User: A glutamate on one strand of this bacterial dihydrolipoamide acyltransferase meets three consecutive residues of an antibody Fv's CDR-H3 loop.
The target: MATEIRIPKLGMSATEMTLVEWMFGDGEEVAKGDVIYTVETDKSTTEIEAQASGTIHPTGEEGKVYKVGDLIGTID
The starting Fv: VH: QVQLVQSGGEVKKPGASVKVSCKASGYTFTSNYISWVRQAPGQGLEWMGWIPTYSGNTKYAQKVQGRVSMTIDTHTSTANMELRSLRSDDTAVYYCAKPGDDGRGTFLSDAMGVWGQGTTVTVSS VL: DVVMTQSPLSLPVTLGQPASISCRSSQSLEDLLGITLLSWFQQRPGQSPRRLIYKASNRDSGVPDRFSGSGSGTDFTLKISRVEAEDVGVYYCMQTIQGLPTFGGGTKVEIK

The two are predicted to dock like this:
Amino acid sequence: MATEIRIPKLGMSATEMTLVEWMFGDGEEVAKGDVIYTVETDKSTTEIEAQASGTIHPTGEEGKVYKVGDLIGTID
Amino acid sequence: QVQLVQSGGEVKKPGASVKVSCKASGYTFTSNYISWVRQAPGQGLEWMGWIPTYSGNTKYAQKVQGRVSMTIDTHTSTANMELRSLRSDDTAVYYCAKPGDDGRGTFLSDAMGVWGQGTTVTVSS
Amino acid sequence: DVVMTQSPLSLPVTLGQPASISCRSSQSLEDLLGITLLSWFQQRPGQSPRRLIYKASNRDSGVPDRFSGSGSGTDFTLKISRVEAEDVGVYYCMQTIQGLPTFGGGTKVEIK
Repeated sequence: MATEIRIPKLGMSATEMTLVEWMFGDGEEVAKGDVIYTVETDKSTTEIEAQASGTIHPTGEEGKVYKVGDLIGTID
Repeated sequence: QVQLVQSGGEVKKPGASVKVSCKASGYTFTSNYISWVRQAPGQGLEWMGWIPTYSGNTKYAQKVQGRVSMTIDTHTSTANMELRSLRSDDTAVYYCAKPGDDGRGTFLSDAMGVWGQGTTVTVSS
Repeated sequence: DVVMTQSPLSLPVTLGQPASISCRSSQSLEDLLGITLLSWFQQRPGQSPRRLIYKASNRDSGVPDRFSGSGSGTDFTLKISRVEAEDVGVYYCMQTIQGLPTFGGGTKVEIK
């Protein structure tokens, strides 16, 4: 049962965000509510929590700009 | 419980280097960050940088960029800060700090919830 | 950098009376999820800083009820409802909105 990690819709106008940093590496265990990555827009950095518990598989690259909805990993 | 215990105070001459250690206990070291903050005598708090214990991808304050190195030893649960080419205005108490227990991976919203006892570094000729 | 401005710089207070410390930021401290990235610290004479408040209004465990934080956007307040002798020290606000922490200049609380 894999949960997709996608760049979230945050606020009314944000369509792109920079993936700044993953807090966990591939194959690590995360719990729902753990902060698993950060994203950045013009003036702020925002911490994003895991929506499920399981083994995380980050695939998004740190420093890269993504659009809302882009797949950046999974939680199995 | 959760503790950050720092190395002892040091007296250095200008041009020397200093290494301050910060040993963590009472929590899982590898899921967190260590921040370094200094305070010159009679002055406020100045952030120097931080290091995520997972990635080791440091970020330094611009004022110390090029002179500072922050490292992690996960075997000993120890963070180290080395400041090189010391000047008299580097005289300060140096603190390490980590996020509180609000959630794992949290840095920004739970920053600096636990502090070490401080390490006095005196730079004089 | 985000500039944090505290007022007053010095705050003489009478024991048992309320105290209020102001902190203003040069930009909003609210992230995209609506979380305010503002913390308050107390530093008693000769001691390490101790965090009192995070997320603008969340009191840390072990911090007395007389301490409360409020505010949003760019204007924040730390209140002590009834000042006690142990509250003497310097108080700092701090922001983390862009991943580059900066502190306010501090407010020294003294008993008059």
How should I read the trials?

Model: All structures and binding effects here are computed, not measured. Each trial is compared with the baseline, the best design so far. Numbering runs sequentially along each chain, and residues not marked heavy or light are the target's. That glutamate is E47.

User: Does heavy P52A make the association less stable?

Model: Yes, much less stable in prediction. The CDR-H2 proline rests against target E21, whereas the variant finds no reliable pose. Alanine may be too short to maintain that contact.

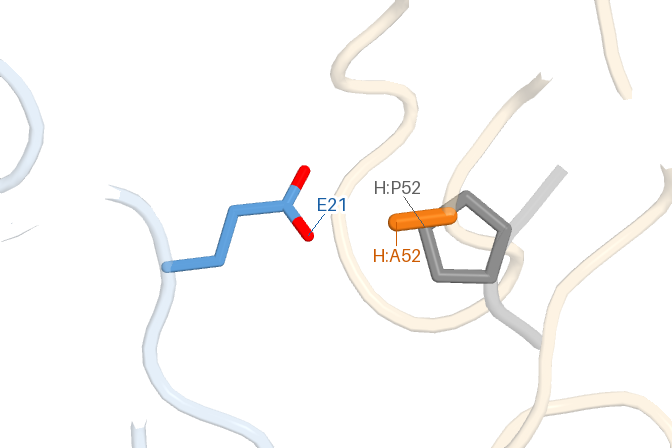
Heavy P52A beside E21, with the old side chain gray, the new one orange and target residues blue. The close-ups each come from a single predicted structure, whose polar contacts are dashed; the text counts only contacts that most of the models share.

User: Would light L33F make binding worse or better?

Model: Far worse, as modelled. In CDR-L1, phenylalanine keeps leucine's contacts with L10 and T46 and adds I48, but light Q98 loses its packing and hydrogen bond with K43. The bulkier ring may shift the light chain.

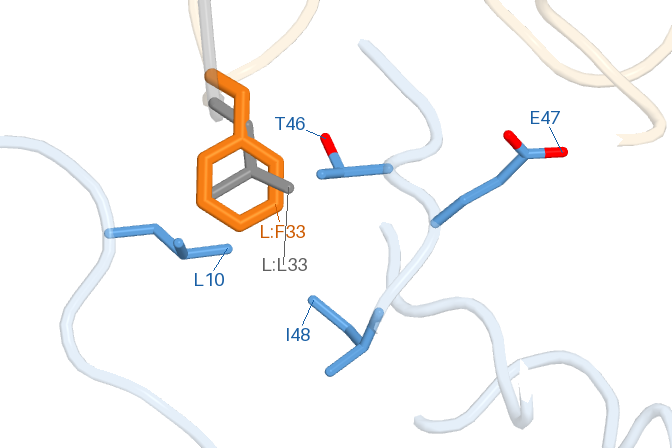
Light L33F with target L10, T46 and I48.

User: Would you expect heavy T106I, heavy L108I and light D31N to loosen the hold?

Model: Yes, the predicted hold loosens greatly. Originally, heavy T106 grazes V35 and E47, heavy L108 packs against T45 and E47 with a backbone hydrogen bond to E47, and light D31 touches T46. No dependable pose emerges, and no swap can be singled out.

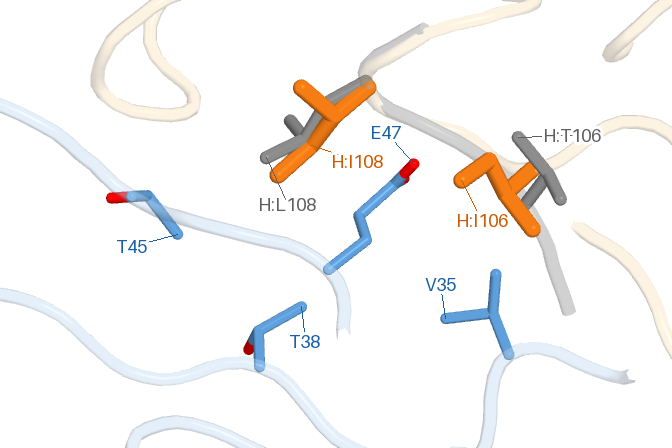
Heavy L108I and T106I overlaid on the baseline pose near V35, T45 and E47.

User: Does heavy Y54D with heavy G105V gain or lose affinity?

Model: It loses much of its predicted affinity. The tyrosine covers M23, F24 and G25, while the glycine skims M23 and V35. The variant's placement is uncertain, but exchanging a ring for an acid near acidic D26 and E28 could contribute.

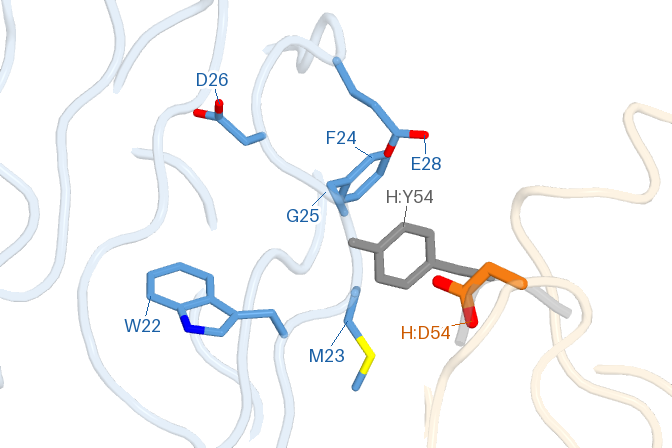
Heavy Y54D overlaid on the baseline pose near M23, F24, G25, D26 and E28.

User: If the baseline acquires heavy N57L and R104Y, which way does binding move?

Model: Most likely far downward, with no trustworthy pose. Heavy N57 only brushes E62, but heavy R104 packs against F24, forms a salt bridge with D34 and hydrogen-bonds to the E29 and V35 backbones. Losing its charge is a plausible, unisolated cause.

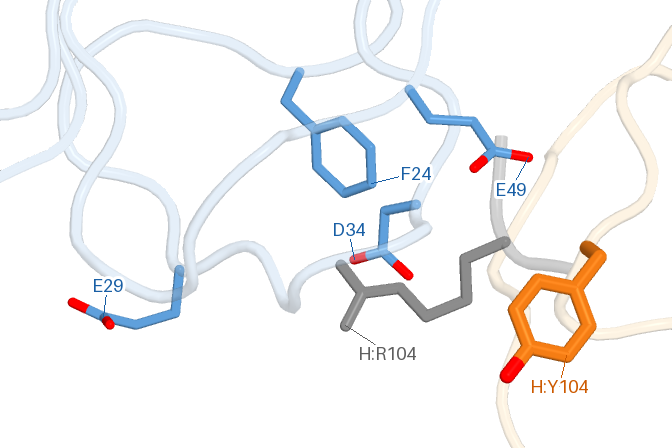
Heavy R104Y overlaid on the baseline pose near F24, E29, D34 and E49.

User: Do heavy Y33L, heavy S109Y and light I97L destabilize the complex?

Model: Yes, severely in the model. The original residues respectively touch M23, hydrogen-bond to E47, and lie against S44 while pairing backbones with T45. Without a credible new pose, the cause stays open.

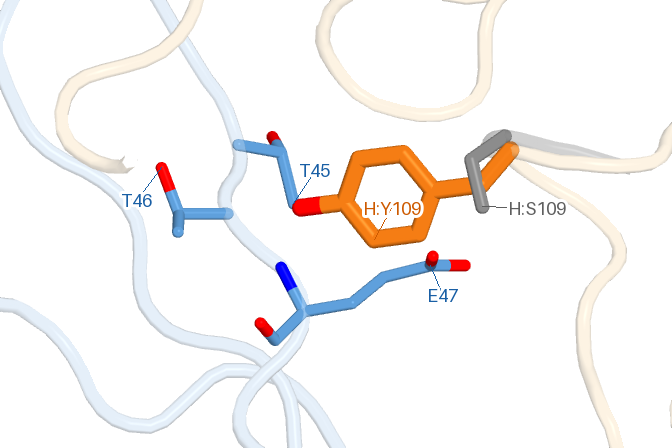
Heavy S109Y overlaid on the baseline pose near T45, T46 and E47.

User: Would light D31E, L33Y and L37F bind worse or better?

Model: Far worse, by prediction. The original trio contacts L10, T46 and, faintly, T45. The variant has no settled pose, though three larger side chains might crowd this strand.

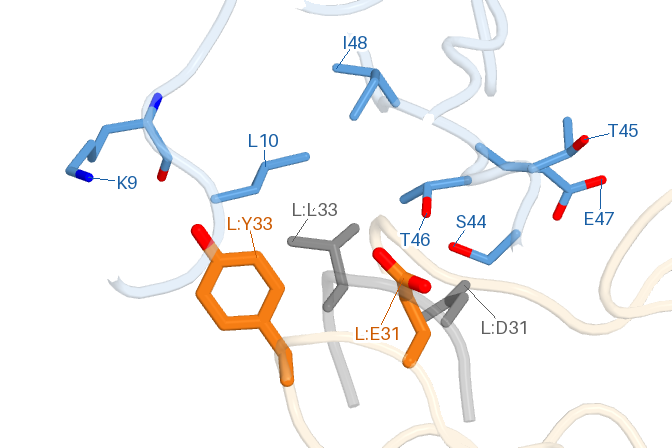
Light L33Y and D31E overlaid on the baseline pose near L10, T45 and T46.

User: Would heavy Y54S, light D31T and light I97D loosen the hold?

Model: Yes, a large loosening is expected. These swaps replace residues lying against M23 through G25, T46 and S44, and no convincing pose results. Losing two large hydrophobic surfaces may matter.

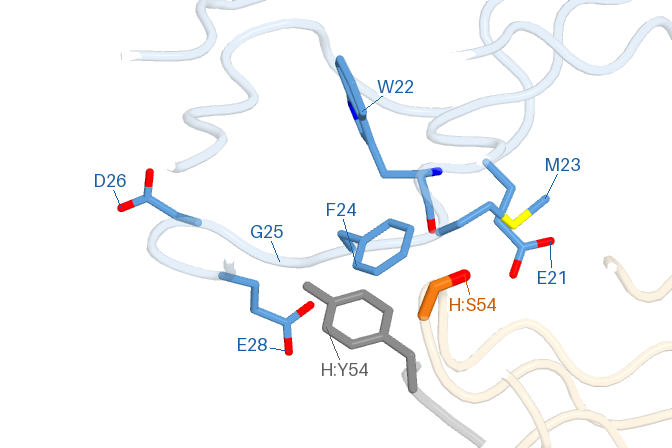
Heavy Y54S overlaid on the baseline pose near M23, F24 and G25.

User: Does heavy P52R with heavy Y54F gain or lose affinity?

Model: It gains predicted affinity and becomes the baseline. Arginine keeps proline's contact with E21, adding a salt bridge to it and a hydrogen bond to the W22 backbone. Phenylalanine retains only G25 of tyrosine's partners. Charge pairing is the likelier explanation, although the swaps come together.

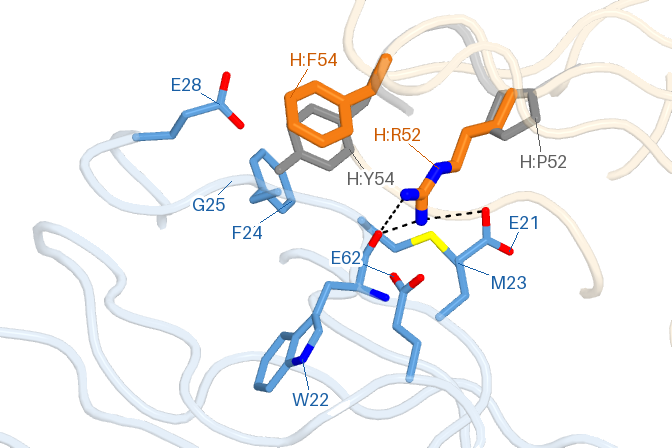
Heavy Y54F and P52R with target E21, W22, M23, F24 and G25.

User: With heavy G105S and light I97P, where does binding go?

Model: Sharply downward, the model suggests. Serine lacks even glycine's faint contacts. Proline, which has no backbone NH, keeps a hydrogen bond to T45 but loses the packing against S44. Heavy F54 gains F24, yet hydrogen bonds disappear from heavy Y33 to E21, heavy R52 to W22 and heavy R104 to V35.

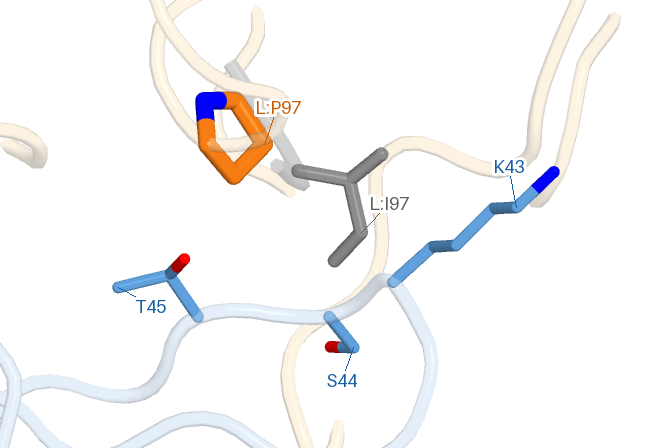
Light I97P with target K43, S44 and T45.

User: Do heavy N57S, heavy T106S and light A56L make the association less stable?

Model: No, predicted stability rises, and all three join the baseline. Heavy S106 trades threonine's packing against V35 for a hydrogen bond to E47, which may help, and light L32 gains T41. Neither heavy S57 nor light L56 steadily touches the target, so contacts reveal no role for them.

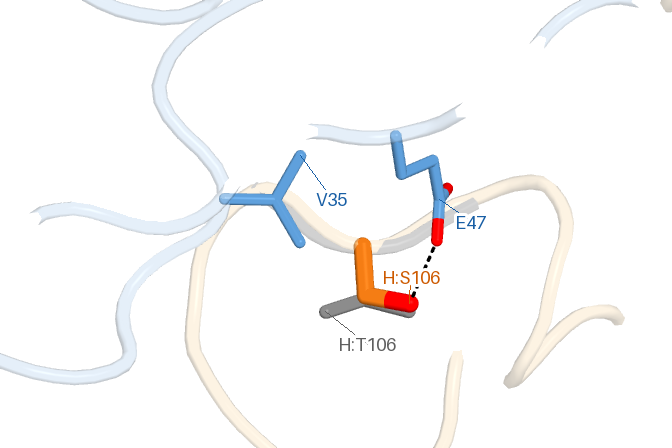
Heavy T106S with target V35 and E47.

User: Would light D31E and L37I make binding worse or better?

Model: Worse, as computed. Glutamate replaces packing against T46 with a hydrogen bond, isoleucine loses a faint touch on T45, and light Q98 gains a hydrogen bond to the D42 backbone. These contacts do not readily explain the decline.

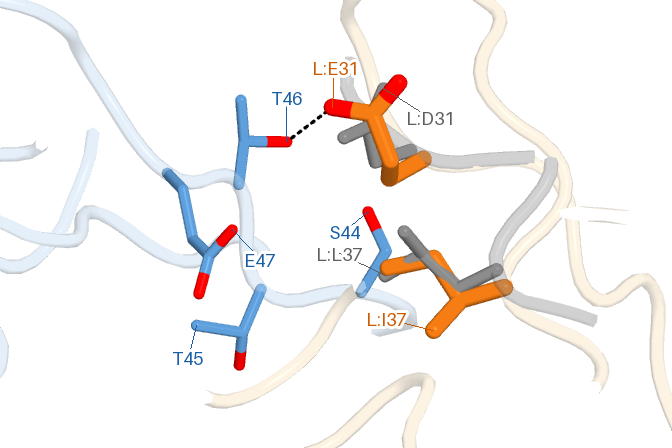
Light D31E and L37I with target T45 and T46.

User: Would you expect heavy G105R to loosen the hold?

Model: No, the predicted hold tightens, and this becomes the baseline. Where glycine only grazes the surface, arginine packs against M23 and F24, hydrogen-bonds to the M23 backbone and forms a salt bridge with E28. Heavy F54 also gains M23. Together these apparently outweigh heavy Y33 losing E21 and M23, and heavy R52 losing W22.

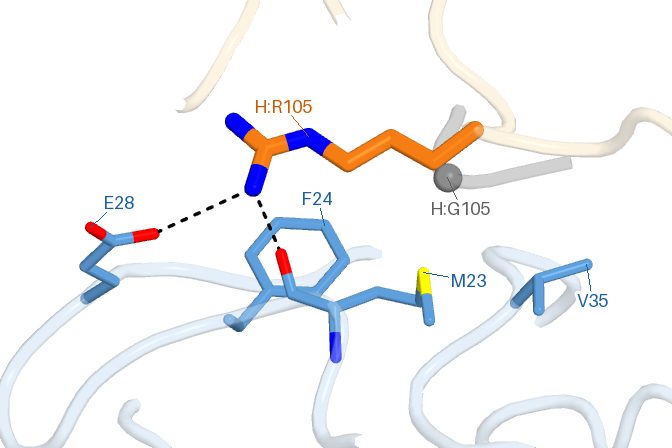
Heavy G105R with target M23, F24 and E28.

User: Does the variant with heavy L108S, light L32I and light L33S gain or lose affinity?

Model: It loses heavily in predicted affinity. Heavy S108 keeps the backbone hydrogen bond to E47 but no longer packs against T45 or E47. Light I32 adds M17 but loses its backbone hydrogen bond to T46, and light S33 scarcely reaches L10 and T46. Reduced hydrophobic cover probably contributes.

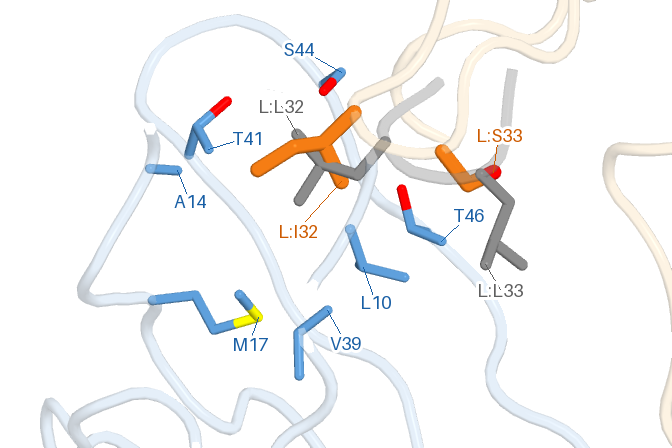
Light L32I and L33S with target L10, M17, T41 and T46.

User: If the baseline acquires heavy Y33F, R105Y and F107Y, which way does binding move?

Model: Downward, most likely. Heavy F33 firms up contact with M23, heavy Y107 adds M23 and T38, and hydrogen bonds form from heavy R52 to W22 and heavy S109 to E47. However, heavy Y105 lies against F24 and D34 without arginine's bonds to E28 and M23, which may be the greater cost.

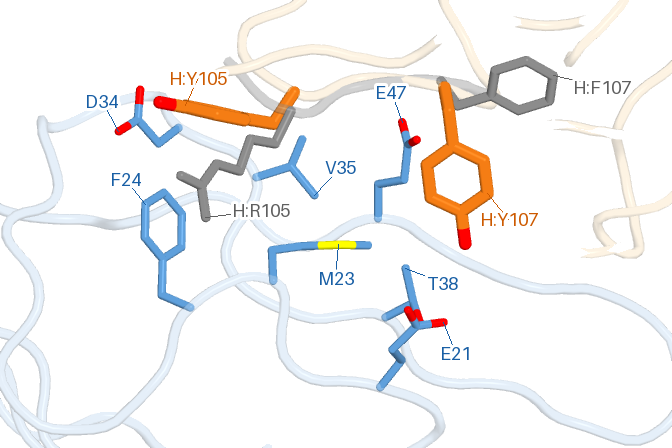
Heavy R105Y and F107Y with target M23, F24, D34, T38 and E47.

User: Which design is best overall?

Model: The one carrying heavy P52R, Y54F, N57S, G105R and T106S with light A56L. It is predicted to bind far better than the start, with a confidently modelled interface.
Its sequence: VH: QVQLVQSGGEVKKPGASVKVSCKASGYTFTSNYISWVRQAPGQGLEWMGWIRTFSGSTKYAQKVQGRVSMTIDTHTSTANMELRSLRSDDTAVYYCAKPGDDGRRSFLSDAMGVWGQGTTVTVSS VL: DVVMTQSPLSLPVTLGQPASISCRSSQSLEDLLGITLLSWFQQRPGQSPRRLIYKLSNRDSGVPDRFSGSGSGTDFTLKISRVEAEDVGVYYCMQTIQGLPTFGGGTKVEIK

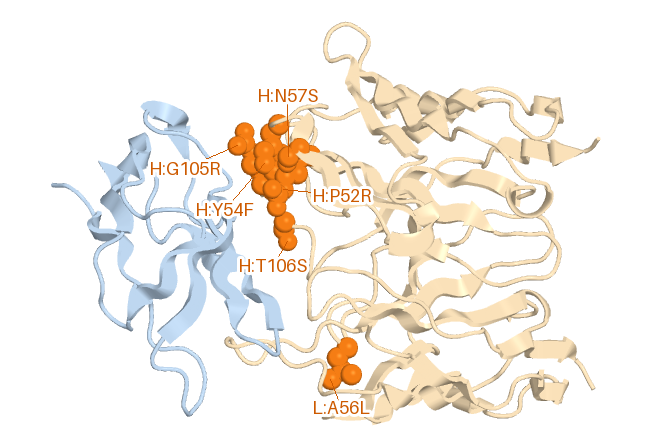
The final complex, with the target pale blue, the binder pale orange and side chains that differ from the start as orange spheres.

User: What does this target want from a binder?

Model: The predictions favor long, positive side chains facing its acids: heavy R52 at E21, heavy R105 at E28, and heavy R104, now paired with E49. Only heavy R105's benefit is isolated. M23 suits an aromatic neighbor at heavy 54, while E47 takes hydrogen bonds from a small hydroxyl at heavy 106 and the backbone of heavy 107 and 108.

Along K43 to E47, they favor keeping the aliphatic heavy L108 and light L32, L33 and I97, with light D31 against T46 and light Q27 and Q98 bonding to the K43 backbone.

They disfavor alanine at heavy 52 and phenylalanine at light 33. With less certainty, since the swaps come in groups, they also argue against replacing the CDR-H3 arginines with tyrosine or putting small polar residues at the hydrophobic contacts.